# Substitutions in a minibinder against a gamma-butyrobetaine hydroxylase-like domain

The target is the gamma-butyrobetaine hydroxylase-like N-terminal domain-containing protein from Gammaproteobacteria.

Target sequence: MKISPGLFSNMSHDLSSTVPRRLSVNQAKDCLTIDYAGDLRHPLPAEYLRVHSPSAEVRGHGKGQEVLQFGKRLVCIDSISKSGNYAIQIFFNDGHDSGIFTWDYLYDLGANYDSRWATYLECLNRAGQSRDPDTQIVKLV

Starting binder sequence: QPEEFRLFYYYFRDLADSEEDFTEEEREALRSGDPSAFSDEIIIDLENNRLIFYYRDREYSRPLQ

Structure prediction before any mutation:
């Protein structure tokens, strides 16, 4: 078994908890960085958060009904609000504001960034879509 | 309601009218809620329940509501 000692230790649920200590939005507003206990840090690009938003608009009505989000390369974070003691709501500059990101989901997004991002790029390629916002206006004359 | 906000617009906009030595460009950025003119980042410090931004060597903070 090559599981990090902290992955399933359960000895330090609060210390290994998915509750962030600190969230930071950079000057360009294109990255949310989350700091956890033990100096763990997850930088999450705004585009990544946007295309993985847990809103019904993105997730659809169940497994296999996710709606591919594309053209979001330039999306930034307008604002963040706290939702109870368990989540944040992120307001993106493209008007999307219905995503409630729980601490557990944010942790998963950071921990699995490489695989999730690669899967997303592959989905874009198969659908013939682009990260660039001008792709939705592909009828360039 | 009180938890729905733009980071600068809701928490720091009033600094634009303060006696701090902000430039006019910085004051306009504060009024519009756009920190890009002077802040490297905005921090939500959940451990201490504060919203924080930095200007040069100064830290500005507000309690999260």
């Amino acid at each position: 078994m090559k599981i990090s000692p902290g992955l399933f230790s359960n000895m330090s649920h609060d210390l290994s908890s998915t509750v962030p200590r600190r969230l930071s939005v950079n000057q360009a507003k294109d990255c949310l960085t989350i700091d956890y206990a033990g100096d763990l840090r997850h930088p999450l690009p705004a585009e990544y958060l946007r295309v993985h938003s847990p809103s019904a608009e993105v997730r659809g009505h169940g497994k296999g009904q996710e709606v591919l989000q594309f053209g979001k390369r330039l999306v930034c974070i307008d604002s963040i609000s706290k939702s109870g003691n368990y989540a944040i709501q992120i307001f993106f500059n493209d008007g999307h504001d219905s995503g409630i990101f729980t601490w557990d989901y944010l942790y998963d997004l950071g921990a699995n960034y490489d695989s999730r991002w690669a899967t997303y790029l592959e989905c874009l390629n198969r659908a013939g879509q682009s990260r660039d916002p001008d792709t939705q206006i592909v009828k360039l004359v | 309601q009180p938890e729905e906000f733009r980071l600068f617009y809701y928490y720091f906009r009033d600094l634009a009218d303060s006696e701090e030595d902000f430039t006019e460009e910085e004051r306009e950025a504060l009024r519009s809620g756009d920190p890009s003119a002077f802040s490297d980042e905005i921090i939500i410090d959940l451990e201490n329940n504060r919203l924080i931004f930095y200007y040069r060597d100064r830290e500005y903070s507000r309690p999260l509501q």

All structures and changes in binding described here are computed, not measured.

## Trial 1

The starting binder is altered by F5I+L7R+I42S+L46Y, and its predicted grip loosens greatly. Originally, binder Leu46 rests against target Pro20, Leu23 and Trp103, while binder Ile42 pairs its backbone with target Val25. Binder Phe5 and Leu7 lie by target Ser79. The variant cannot be placed reliably, so crowding by tyrosine and the loss of aliphatic side chains are only possible causes. The starting design remains the current lead.

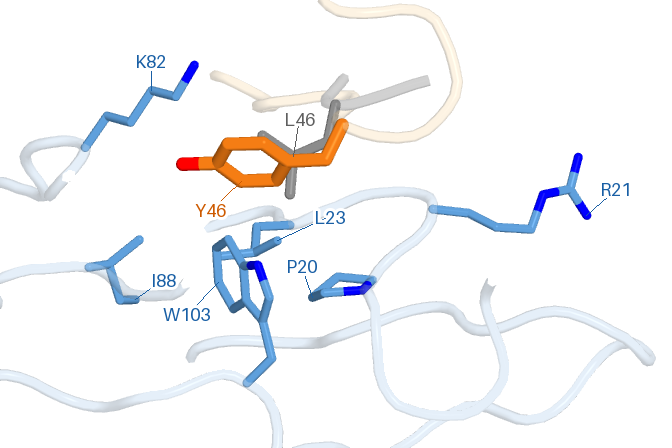
L46Y near target Pro20, Leu23 and Trp103, with the old side chain gray, the new one orange and target residues blue. The close-ups each come from a single predicted structure, whose polar contacts are dashed; the description keeps to bonds found in a majority of the models.

## Trial 2

If the binder takes on Y9R+S39A, its predicted engagement is greatly enhanced. Binder position 9, in the helix, makes no lasting target contact as tyrosine or arginine, and loop position 39 only grazes target Gln27 before and after. These contacts do not explain the gain. The variant becomes the current lead.

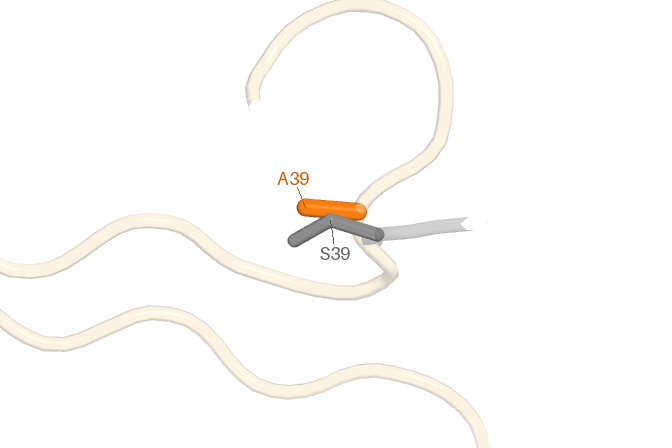
S39A, with the old binder overlaid on the new pose and no target residue close enough to draw.

## Trial 3

Introducing R6L+F38E+I42M+L46V is expected to weaken binding. Replacing binder Arg6 removes a salt bridge to target Asp78 and packing against target Phe91. The shorter Val46 still reaches target Trp103, but no longer Pro20 or Leu23. The binder shifts, its Glu38 forming a salt bridge with target Lys29 and its Met42 meeting target Val25, apparently without making up for the losses. The current lead stays.

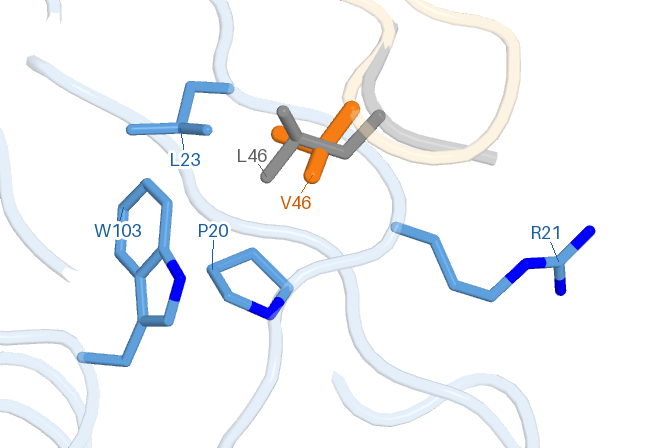
L46V beside target Pro20, Arg21, Leu23 and Trp103.

## Trial 4

The binder is altered by F38E+D40N+I44G+L46W, which sharply loosens its modelled grip. In the current lead, strand residue Ile44 lies against target Leu23 and Ile80, extending the nonpolar patch covered by binder Leu46. Glycine removes that side chain, and tryptophan may be too large at 46, but no dependable pose emerges to check either idea. The substitutions are dropped.

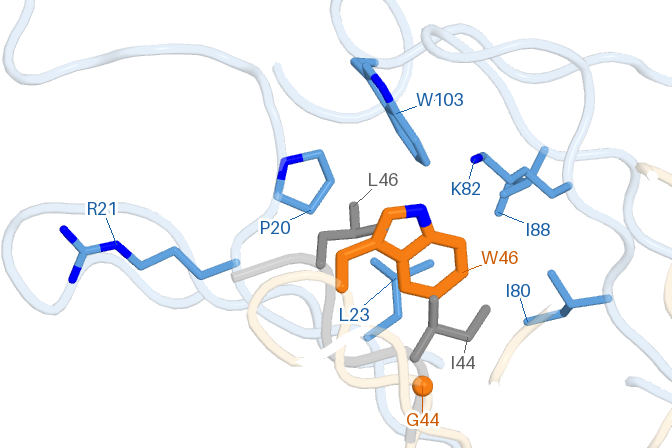
L46W and I44G near target Leu23, Ile80 and Trp103.

## Trial 5

With A39H+D45E, predicted engagement is severely impaired. Binder Ala39 and Asp45 only brush target Gln27 and Arg21, respectively, yet the variant has no reliable bound position. Both side chains grow, but such light contacts leave the decline unexplained. The current lead is unchanged.

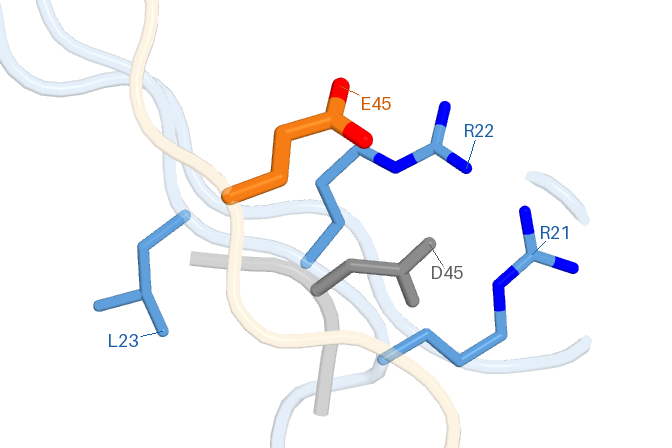
D45E overlaid on the earlier pose, near target Arg21, Arg22 and Leu23.

## Trial 6

If E41Q+D45Q is introduced, binding is predicted to weaken greatly. Both positions lie on the binder strand that pairs with the target, where Glu41 leans on target Ser24. Removing their negative charges may reduce attraction to the target strand bearing Arg21 and Arg22. Charge cannot be the whole account, since trial 5 preserves it at 45 and likewise yields no trustworthy pose. Neither substitution is kept.

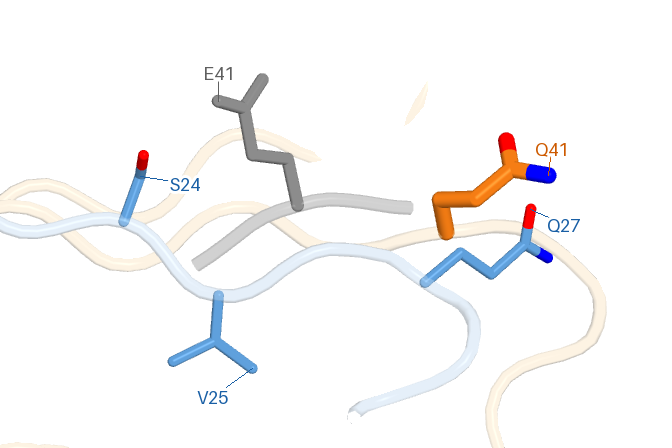
E41Q overlaid on the earlier pose, near target Ser24, Val25 and Gln27.

## Trial 7

The binder is altered by S36M+D40H+I42V+I43V, and its predicted grip tightens. Binder loop residue Ser36 offers only hydrogen bonds, whereas Met36 keeps the backbone bond to target Lys29 and lies across target Val25, Lys29, Asp78 and Ser79. Binder His40 and Val42 retain their backbone pairing and add packing against target Gln27 and Val25, respectively. Binder Val43 keeps target Arg22 but loses Ser24, while binder Leu7 gains contact with target Ile80.

Broader packing around an intact strand pairing plausibly accounts for the gain, though no single substitution is isolated. This variant becomes the current lead.

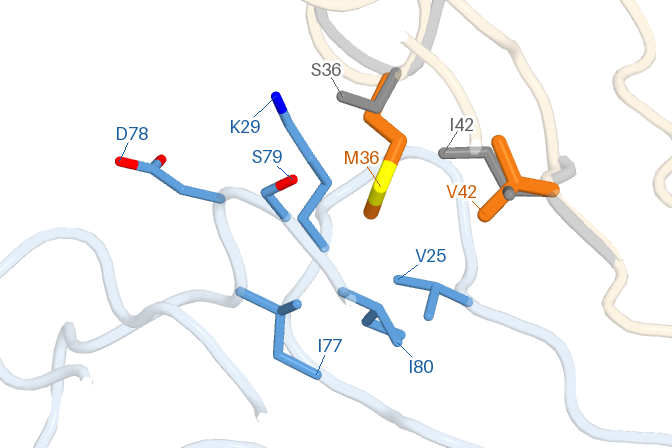
S36M and I42V near target Val25, Lys29, Asp78 and Ser79.

## Trial 8

If the binder takes on A37G+A39G+I44V+L46D, its engagement is expected to suffer greatly. Valine shortens the binder's reach toward target Leu23 and Ile80, aspartate puts a charge where leucine meets target Trp103, and the glycines may slacken the loop before the strand. These remain inferences, as no credible complex is obtained. The current lead stands.

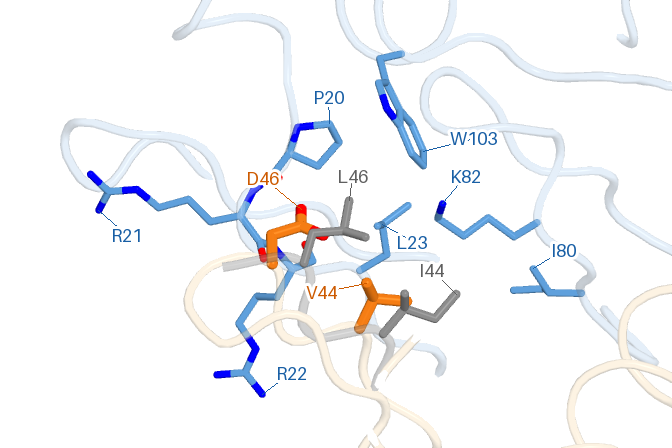
L46D and I44V overlaid on the earlier pose, near target Leu23, Ile80 and Trp103.

## Trial 9

Introducing Q1S+M36S greatly weakens computed binding. Binder position 1 has no persistent target contact in either form. Binder Ser36 retains packing only against target Lys29, giving up Val25, Asp78 and Ser79. Binder Leu7 also loses its packing, and binder Asp34 its hydrogen bond to target Ser79. Removal of methionine is the likelier cause, and the current lead is retained.

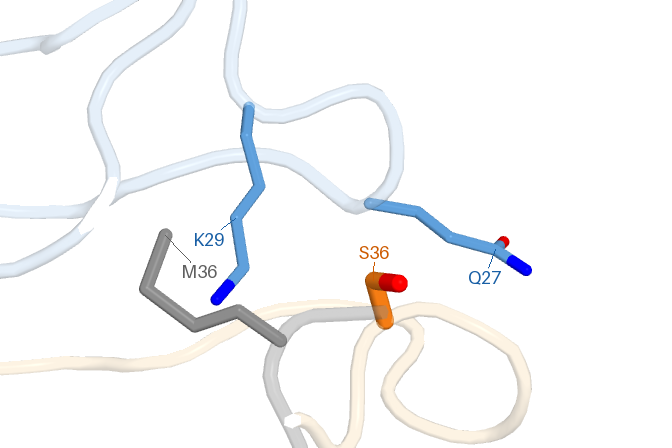
M36S near target Gln27 and Lys29, with the old binder overlaid on the new pose.

## Trial 10

The binder is altered by R6D+M36S, leaving its predicted grip much looser. Binder Ser36 now merely skims target Lys29, and binder Asp6 lacks arginine's packing against target Ser79 and Phe91. Although binder Phe5 picks up target Phe91, the backbone bond between binder Leu7 and target Ile80 disappears. The result again suggests a role for Met36, and the variant is set aside.

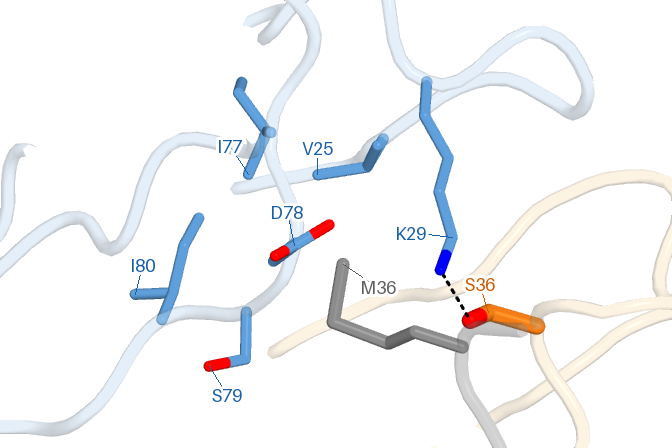
M36S near target Val25, Lys29, Asp78 and Ser79.

## Trial 11

With Q1N+E3W+I44D+L46M, modelled engagement is strongly impaired. Binder Asp44 trades packing against target Leu23 and Ile80 for a salt bridge to target Lys82, while Met46 keeps leucine's partners. The binder moves, losing its Arg6 packing and Leu7 backbone bond. An ion pair seems a poor replacement for nonpolar contact here, although Trp3 also forfeits a backbone bond to target Ser81. Nothing is carried forward.

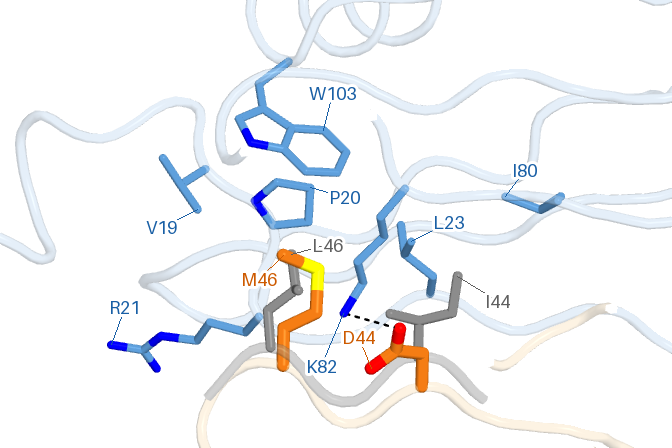
L46M and I44D near target Leu23, Ile80, Lys82 and Trp103.

## Trial 12

If D34F+E47N is introduced, binding is expected to weaken. Binder loop residue Asp34 hydrogen-bonds to target Ser79, whereas phenylalanine lacks a polar group and hardly reaches target Asp78. Binder Asn47 keeps the backbone pairing with target Arg21 but exchanges packing for a hydrogen bond. Either change could be responsible, and both are discarded.

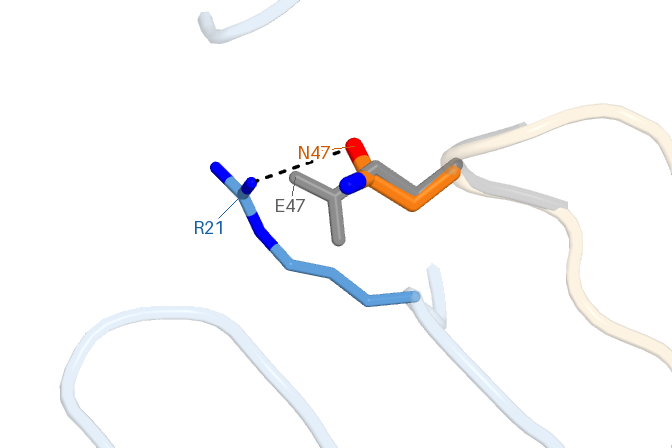
E47N beside target Arg21.

## Trial 13

The binder is altered by M36W+L46E, and its computed grip loosens greatly. Binder Trp36 keeps most of methionine's contacts, though not target Asp78. Binder Glu46 abandons target Pro20, Leu23 and Trp103 for a salt bridge with Lys82. As in trial 11, surrendering hydrophobic packing probably costs more than the ion pair returns, although tryptophan's bulk may contribute. The current lead holds.

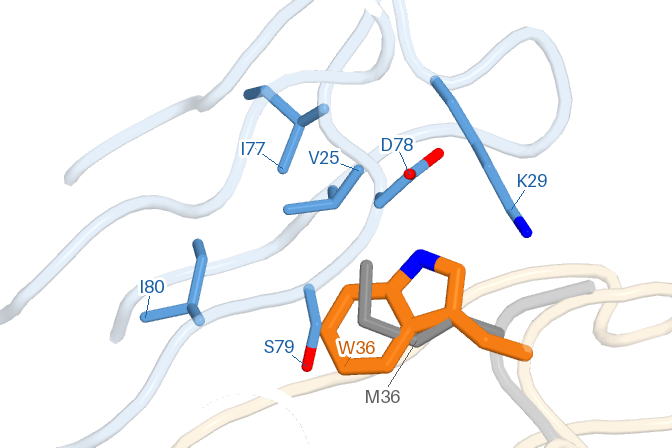
M36W near target Val25, Lys29, Asp78 and Ser79.

## Trial 14

If the binder takes on P2E+Y55R, its predicted engagement is enhanced. Neither binder position, one near the N-terminus and one in the second strand, contacts the target consistently before or after. The effect may be indirect, as the contacts offer no explanation. The variant becomes the current lead.

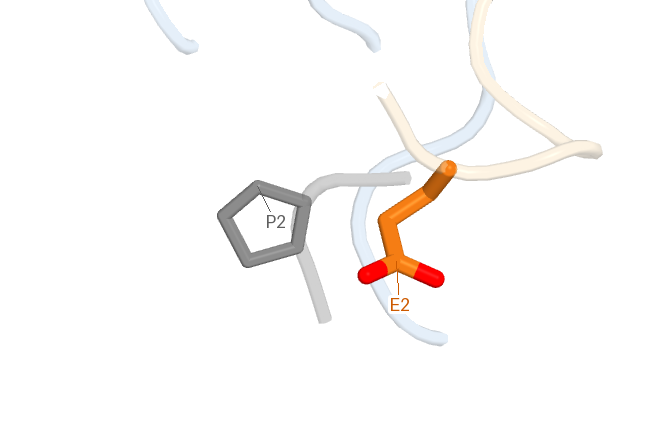
P2E, with the old binder overlaid on the new pose and no target residue within drawing range.

## Trial 15

Introducing L7P+E41F+V42M+D45A is predicted to weaken binding severely. Binder helix residue Leu7 bonds backbone to backbone with target Ile80 and rests on target Ser81 and Lys82. Proline lacks an amide hydrogen and could disrupt this arrangement, while the other substitutions all alter the pairing strand. With no reliable pose, the cause stays uncertain. The current lead is kept.

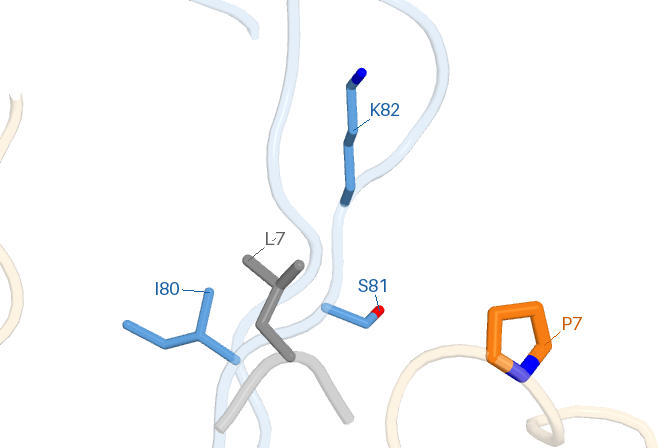
L7P overlaid on the earlier pose, near target Ile80, Ser81 and Lys82.

## Trial 16

The binder is altered by D17E+F53M, which loosens its predicted grip. Neither helix position 17 nor strand position 53 has a stable target contact in either form. Elsewhere, binder Asp34 loses its bond to target Ser79 and binder Val43 gains target Ser24, perhaps reflecting an adjustment within the binder. The variant is not adopted.

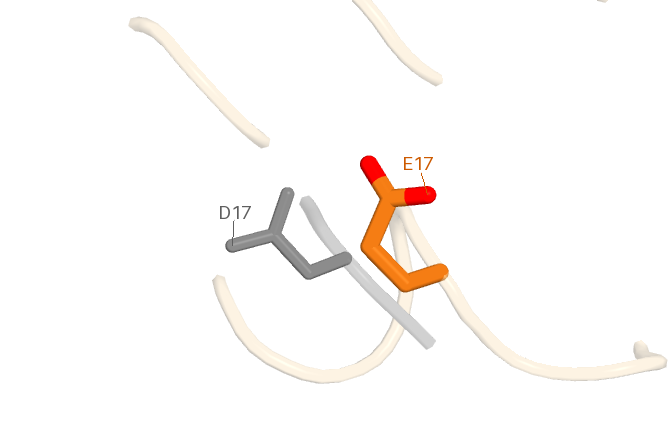
D17E, with no target residue near enough to show.

## What the predictions favor

The best design is that of trial 14. It carries P2E+Y9R+S36M+S39A+D40H+I42V+I43V+Y55R and is predicted to bind far better than the start.

Final binder sequence: QEEEFRLFRYYFRDLADSEEDFTEEEREALRSGDPMAFAHEVVIDLENNRLIFYRRDREYSRPLQ

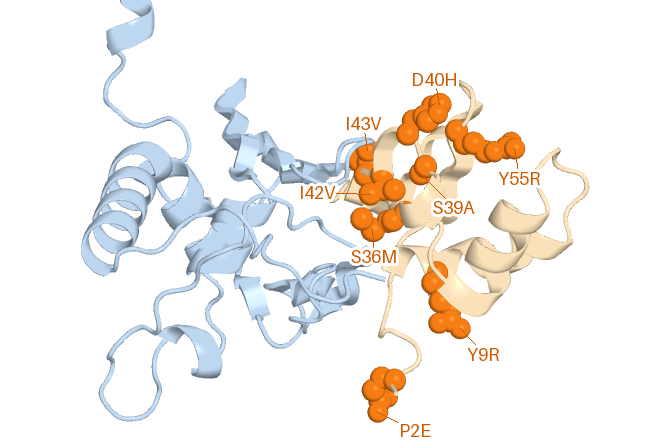
The final complex, with the target pale blue, the binder pale orange and side chains that differ from the start as orange spheres.

The predictions favor a binder whose residues 40 to 47 pair by backbone bonds with target Gln27, Val25, Leu23 and Arg21. Aliphatic side chains reinforce this pairing: Val42 against target Val25, Ile44 against target Leu23 and Ile80, and Leu46 against target Pro20, Leu23 and Trp103. Alongside, they favor a long, flexible Met36 spanning target Val25, Lys29, Asp78 and Ser79, and a polar Asp34 bonding to target Ser79. The binder's long Arg6 side chain reaches target Phe91, and its Leu7 backbone bonds to target Ile80.

Changes to avoid in the binder include acidic or smaller residues at 44 and 46, aromatic rings at 46, serine at 36, and proline or arginine at 7. Replacing Arg6, Glu41 or Asp45 also accompanies weaker predicted binding each time. Because every trial combines substitutions, these preferences are inferred from recurring patterns and contacts, and they suggest preserving hydrophobic packing over gaining a salt bridge to target Lys82.